# Shaping a minibinder against glycine cleavage system H protein

The target, glycine cleavage system H protein from Candidatus Firestonebacteria: MFPEELKYTKSHEYVKAEGNSAVFGVSQYAVDQVKDIVYVELPKIGQELRAGSPFGSLESVKAVFELIAPASGKVTAVNEVINSSPEAVSKSPYAEGWMVKVELSNPAELEKLMNSSDYQKYIESEGHH

The starting binder, 63 residues long: DEYIERLFRTFEDIFRRWARQNGITGLSDEEELRRMIEFLERLVDMNDPDIRRLHEFMRRKLQ

The site on the target combined a hydrophobic patch (V38, Y39 and V61) with polar N83 and S84 and charged D36, E59, K62 and E87. The binder met it with three helices and a loop. All structures and outcomes here came from a predictive model, and real binding may differ.

Each trial changed the parent, meaning the best binder so far, and was judged against it.

## The valine patch and its charged rim

Trial 1 changed L to Y at position 43 and D to N at position 50. The leucine had rested against target V38 and E87, and the aspartate had formed a salt bridge with target K62. The pair was computed to be strongly unfavorable, and the binder could no longer be placed reliably. Crowding by the ring or loss of the charge may have been responsible.

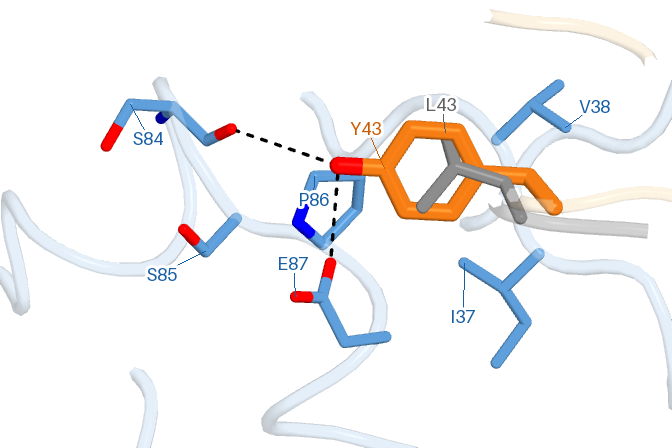
L to Y at position 43, with the old side chain gray, the new one orange, and target residues including V38, P86 and E87 blue. Each close-up shows one of several predicted models, with close polar atoms joined by dashes; the description keeps to bonds found in a majority of the models.

Trial 2 changed L to T at position 7 and F to M at position 11, where both old residues touched target V61. This was computed to be unfavorable. Both replacements still reached that valine, and binder T10 joined them, but binder I51 lost contact with it. The larger hydrophobic originals may have enclosed it better.

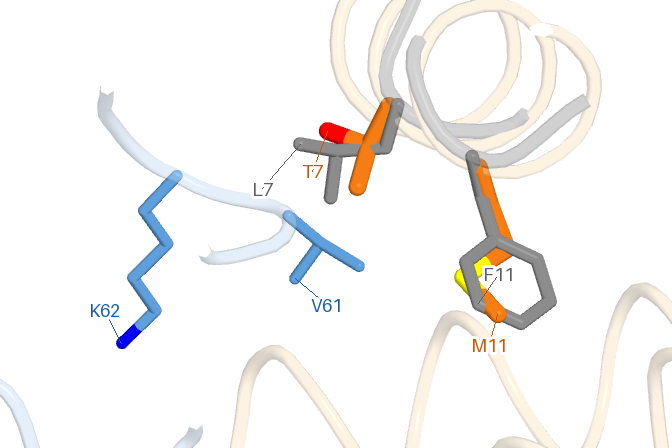
L to T at position 7 and F to M at position 11, beside target V61 and K62.

Trial 3 combined L to R at position 40, which had grazed target V61, with D to N at position 48, which had formed a salt bridge with target K62. The computed effect was strongly unfavorable, with no dependable binding geometry. Both changes made the binder more positive, which may have suited the target lysine poorly.

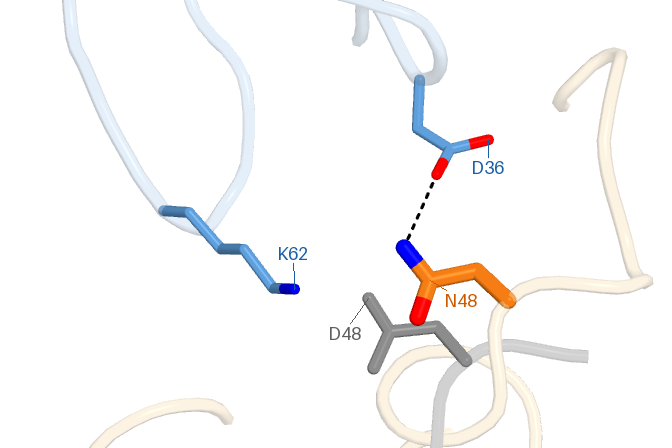
D to N at position 48, near target D36 and K62.

## The polar edge and the packing around target V61

Trial 4 changed W to Y at position 18 in helix 1. The tryptophan had lain against target Y39 and S84 and hydrogen bonded to the target backbone at N83 and S84. Computed to be favorable, the change was carried forward. Tyrosine kept the packing and the bond to target S84, while binder F39 gained contact with target V38 and binder Q21 lost its bond to target Y39. The smaller ring perhaps let the helices settle better, outweighing the lost hydrogen bonds.

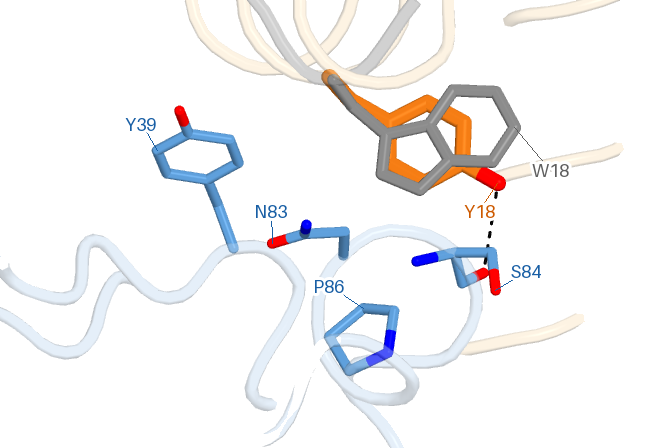
W to Y at position 18, with target Y39, N83, S84 and P86.

Trial 5 changed L to Q at position 40 in helix 2, which had no lasting target contact in this parent. The result was computed to be unfavorable. Glutamine made none either, but binder I51 came away from target V61, suggesting that the leucine supported the interface from within the binder.

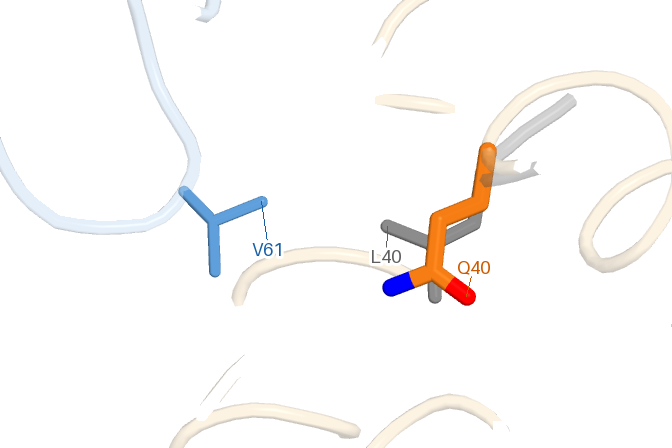
L to Q at position 40, with target V61.

Trial 6 changed N to A at position 22 and I to A at position 51. The asparagine had hydrogen bonded to the backbone of target N83 and S84, and the isoleucine had touched target V61. Together the changes were computed to be unfavorable. The short alanines gave up nearly all these contacts, and either loss could have mattered.

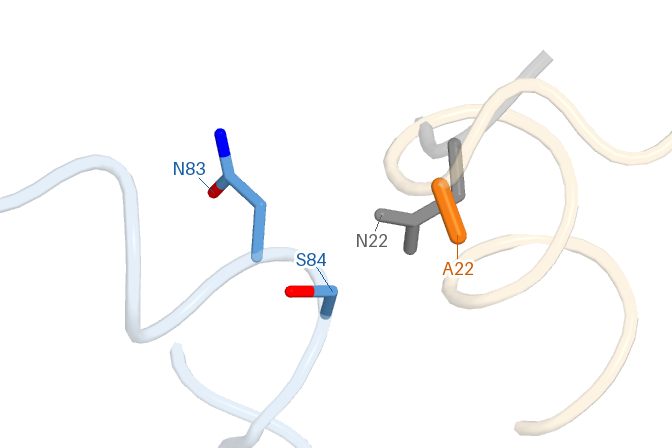
N to A at position 22, beside target N83 and S84.

Trial 7 changed T to N at position 10, which had skimmed target V61, and F to M at position 39, which had leaned on target V38. This pair was computed to be favorable and entered the parent. Each new residue only brushed the same partner, while binder L7 gained contact with target K62. These small shifts did not clearly explain the gain or assign it to either change.

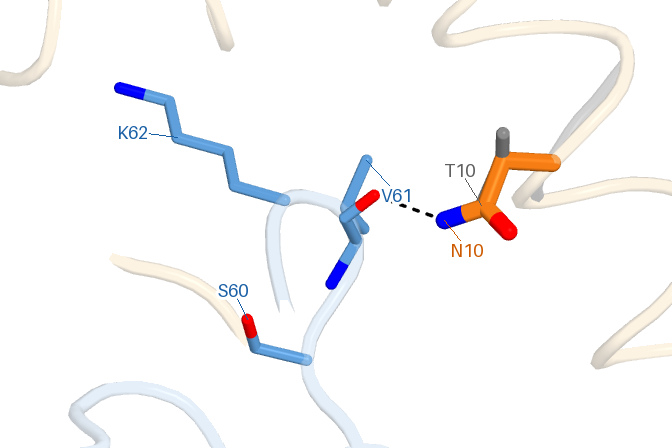
T to N at position 10, near target S60, V61 and K62.

## The binder loop beside target D36 and K62

Trial 8 changed D to N at position 48 alone, where the aspartate had paired with target K62. It was computed to be unfavorable. Asparagine made only glancing contact with target D36 and K62, and binder L7 slipped off target V61. Because aspartate and asparagine are nearly the same size, the missing charge was the likely cause.

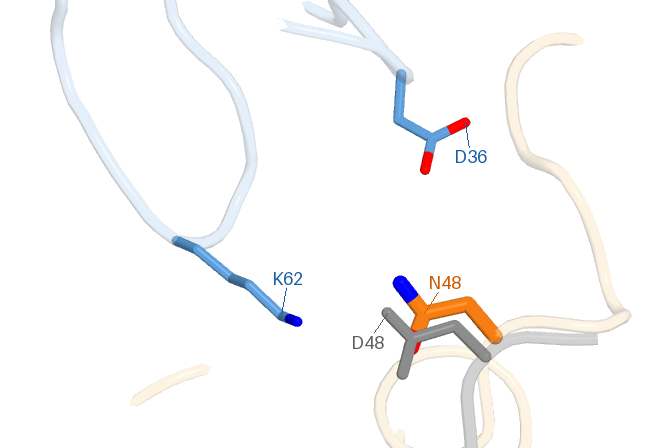
D to N at position 48, with target D36 and K62.

Trial 9 changed D to S at position 1, which had no stable target partner, and V to A at position 44, which had touched target D36. The computed outcome was favorable, and both were kept. The serine remained free of the target, the alanine lightly met target D36 and V38, and binder L43 gained target P86. A smaller loop residue may have let helix 2 sit closer, although neither change was tested alone.

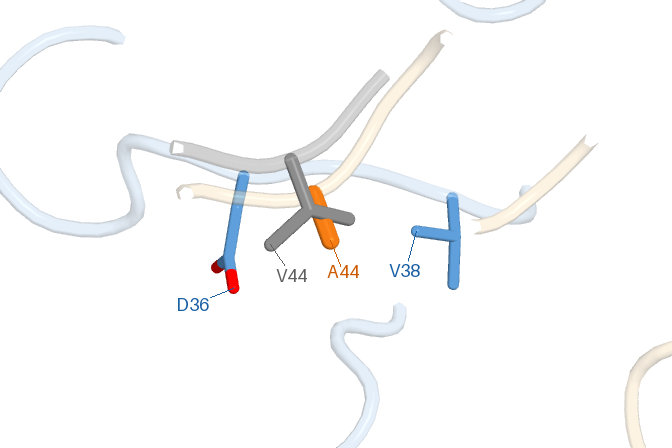
V to A at position 44, beside target D36 and V38.

## Around target Y39 and E59, and along helix 2

Trial 10 changed R to Y at position 17. The arginine had lain along target Y39 and formed a salt bridge with target E59. The change was computed to be strongly unfavorable. The new ring still touched target Y39, though binder Y18 no longer did. Tyrosine could not replace the salt bridge, which probably accounted for much of the cost.

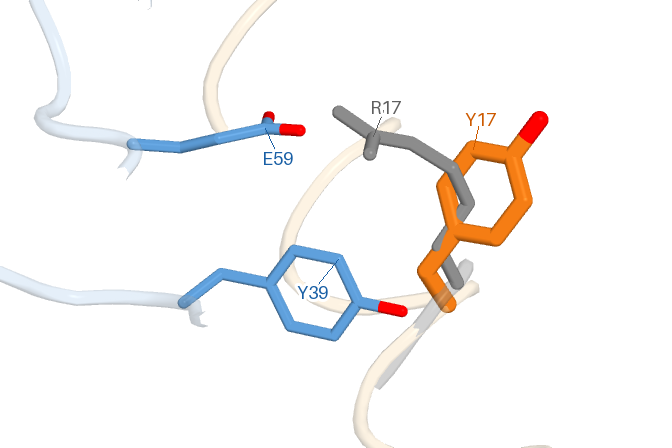
R to Y at position 17, with target Y39 and E59.

Trial 11 changed L to D at position 40, where the leucine just reached target V61. This was computed to be unfavorable. Aspartate had no consistent target contact. As with glutamine, a polar group probably disturbed the binder's own hydrophobic packing.

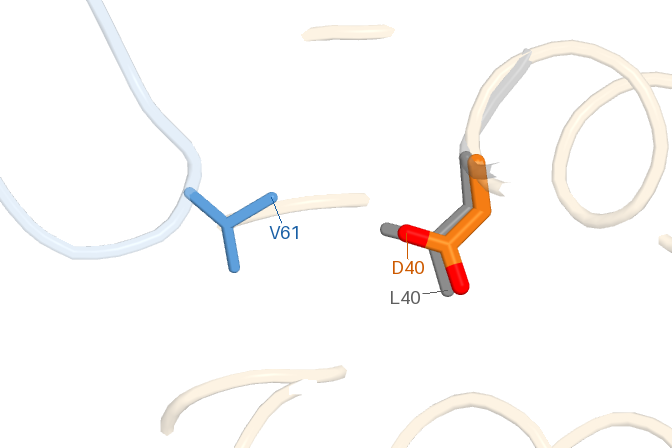
L to D at position 40, with target V61.

Trial 12 joined R to Y at position 17 with D to V at position 48, replacing partners of target E59 and K62, respectively. The combination was computed to be strongly unfavorable and left the binder's placement uncertain. Removing both salt bridges was a plausible cause, consistent with the single changes at these positions.

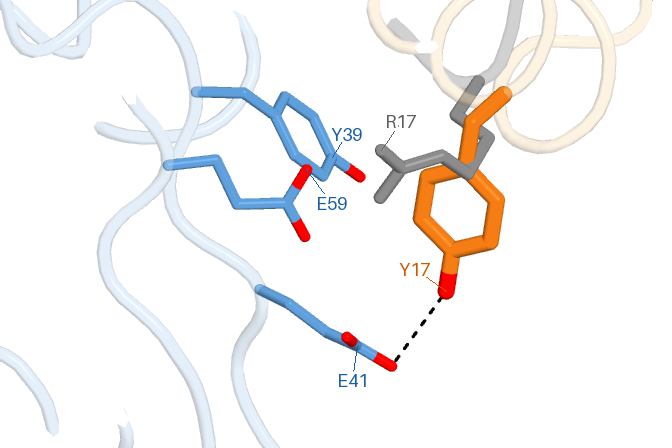
R to Y at position 17, near target Y39, E41 and E59.

Trial 13 changed Y to A at position 3 and Q to D at position 21. The tyrosine had grazed target K62, while the glutamine had touched target Y39 and N83 and hydrogen bonded to the latter. The effect was computed to be about neutral, so the parent stayed. Alanine lost the faint contact, and aspartate kept the packing but bonded to target Y39 instead, possibly an even trade.

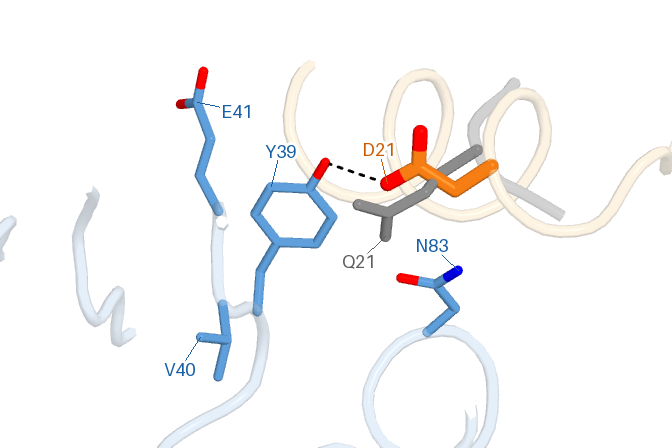
Q to D at position 21, with target Y39, V40, E41 and N83.

## The surface from target D36 to Y39

Trial 14 changed L to A at position 40 and I to R at position 51. Both old residues had met target V61, the leucine only faintly. The computed result was strongly unfavorable. Alanine did not reach the target, and arginine turned to a salt bridge with target D36, which also came close to the like-charged binder D48. The new bridge apparently could not offset that repulsion and the lost hydrophobic packing.

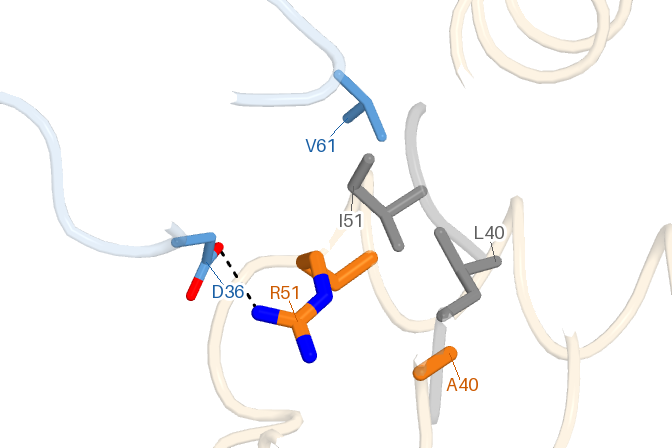
I to R at position 51 and L to A at position 40, with target D36 and V61.

Trial 15 changed M to F at position 39 and D to S at position 45, which in this parent rested on target V38 and D36, respectively. The pair was computed to be unfavorable. Phenylalanine kept the valine contact, and serine made a backbone hydrogen bond to target D36. Binder D48 again approached that target aspartate, so repulsion may have contributed.

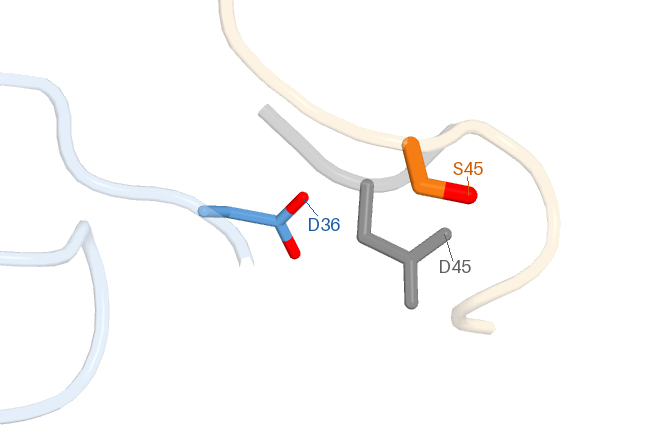
D to S at position 45, beside target D36.

Trial 16 changed R to F at position 17, the partner of target Y39 and E59. It was computed to be strongly unfavorable. Like tyrosine, phenylalanine retained the contact with target Y39 but lost the salt bridge, again pointing to a need for positive charge.

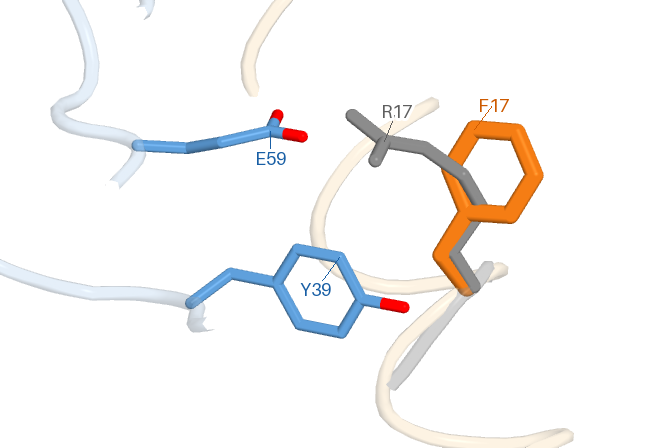
R to F at position 17, with target Y39 and E59.

Trial 17 changed L to T at position 43, where leucine had spanned target V38, P86 and E87. The computed effect was unfavorable. Threonine fell short of target P86, and binder L7 and I51 both left target V61. Leucine's length and shape probably helped seat the whole binder.

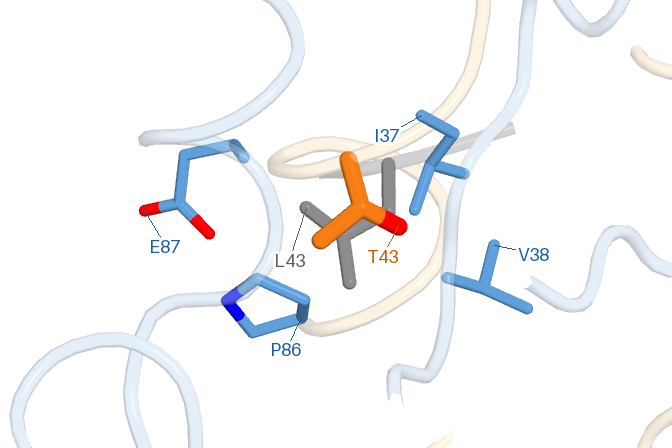
L to T at position 43, with target I37, V38, P86 and E87.

## The whole interface

The best design came from trial 9 and was computed to be far more favorable than the start, with a confidently predicted interface. It carried D to S at position 1, T to N at position 10, W to Y at position 18, F to M at position 39 and V to A at position 44.

Its sequence: SEYIERLFRNFEDIFRRYARQNGITGLSDEEELRRMIEMLERLADMNDPDIRRLHEFMRRKLQ

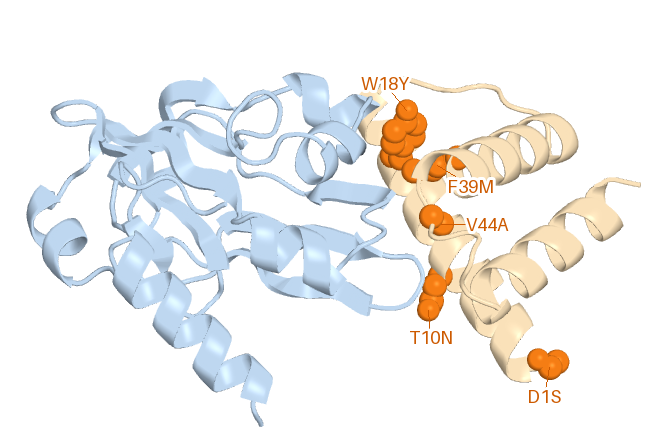
The final complex, with the target pale blue, the binder pale orange and the side chains that differ from the start as orange spheres.

The predictions favored a hydrophobic center, with binder L7, F11 and I51 around target V61 and binder I14, M39 and L43 on target V38. At the rim they favored complementary charges, most clearly binder R17 opposite target E59 and binder D48 opposite target K62. Binder D50 and R42 also formed salt bridges, to target K62 and E87, but were not tested individually. At the polar edge, tyrosine was preferred to tryptophan at position 18, while binder N22 bonded to the target backbone. Binder M39 and A44 were favored only as parts of paired changes.

The predictions disfavored aromatic rings in place of binder R17, a neutral residue at position 48, threonine at position 43, and polar residues at position 40, despite its slight contact with the target. Designs that brought binder D48 close to target D36 also fared poorly.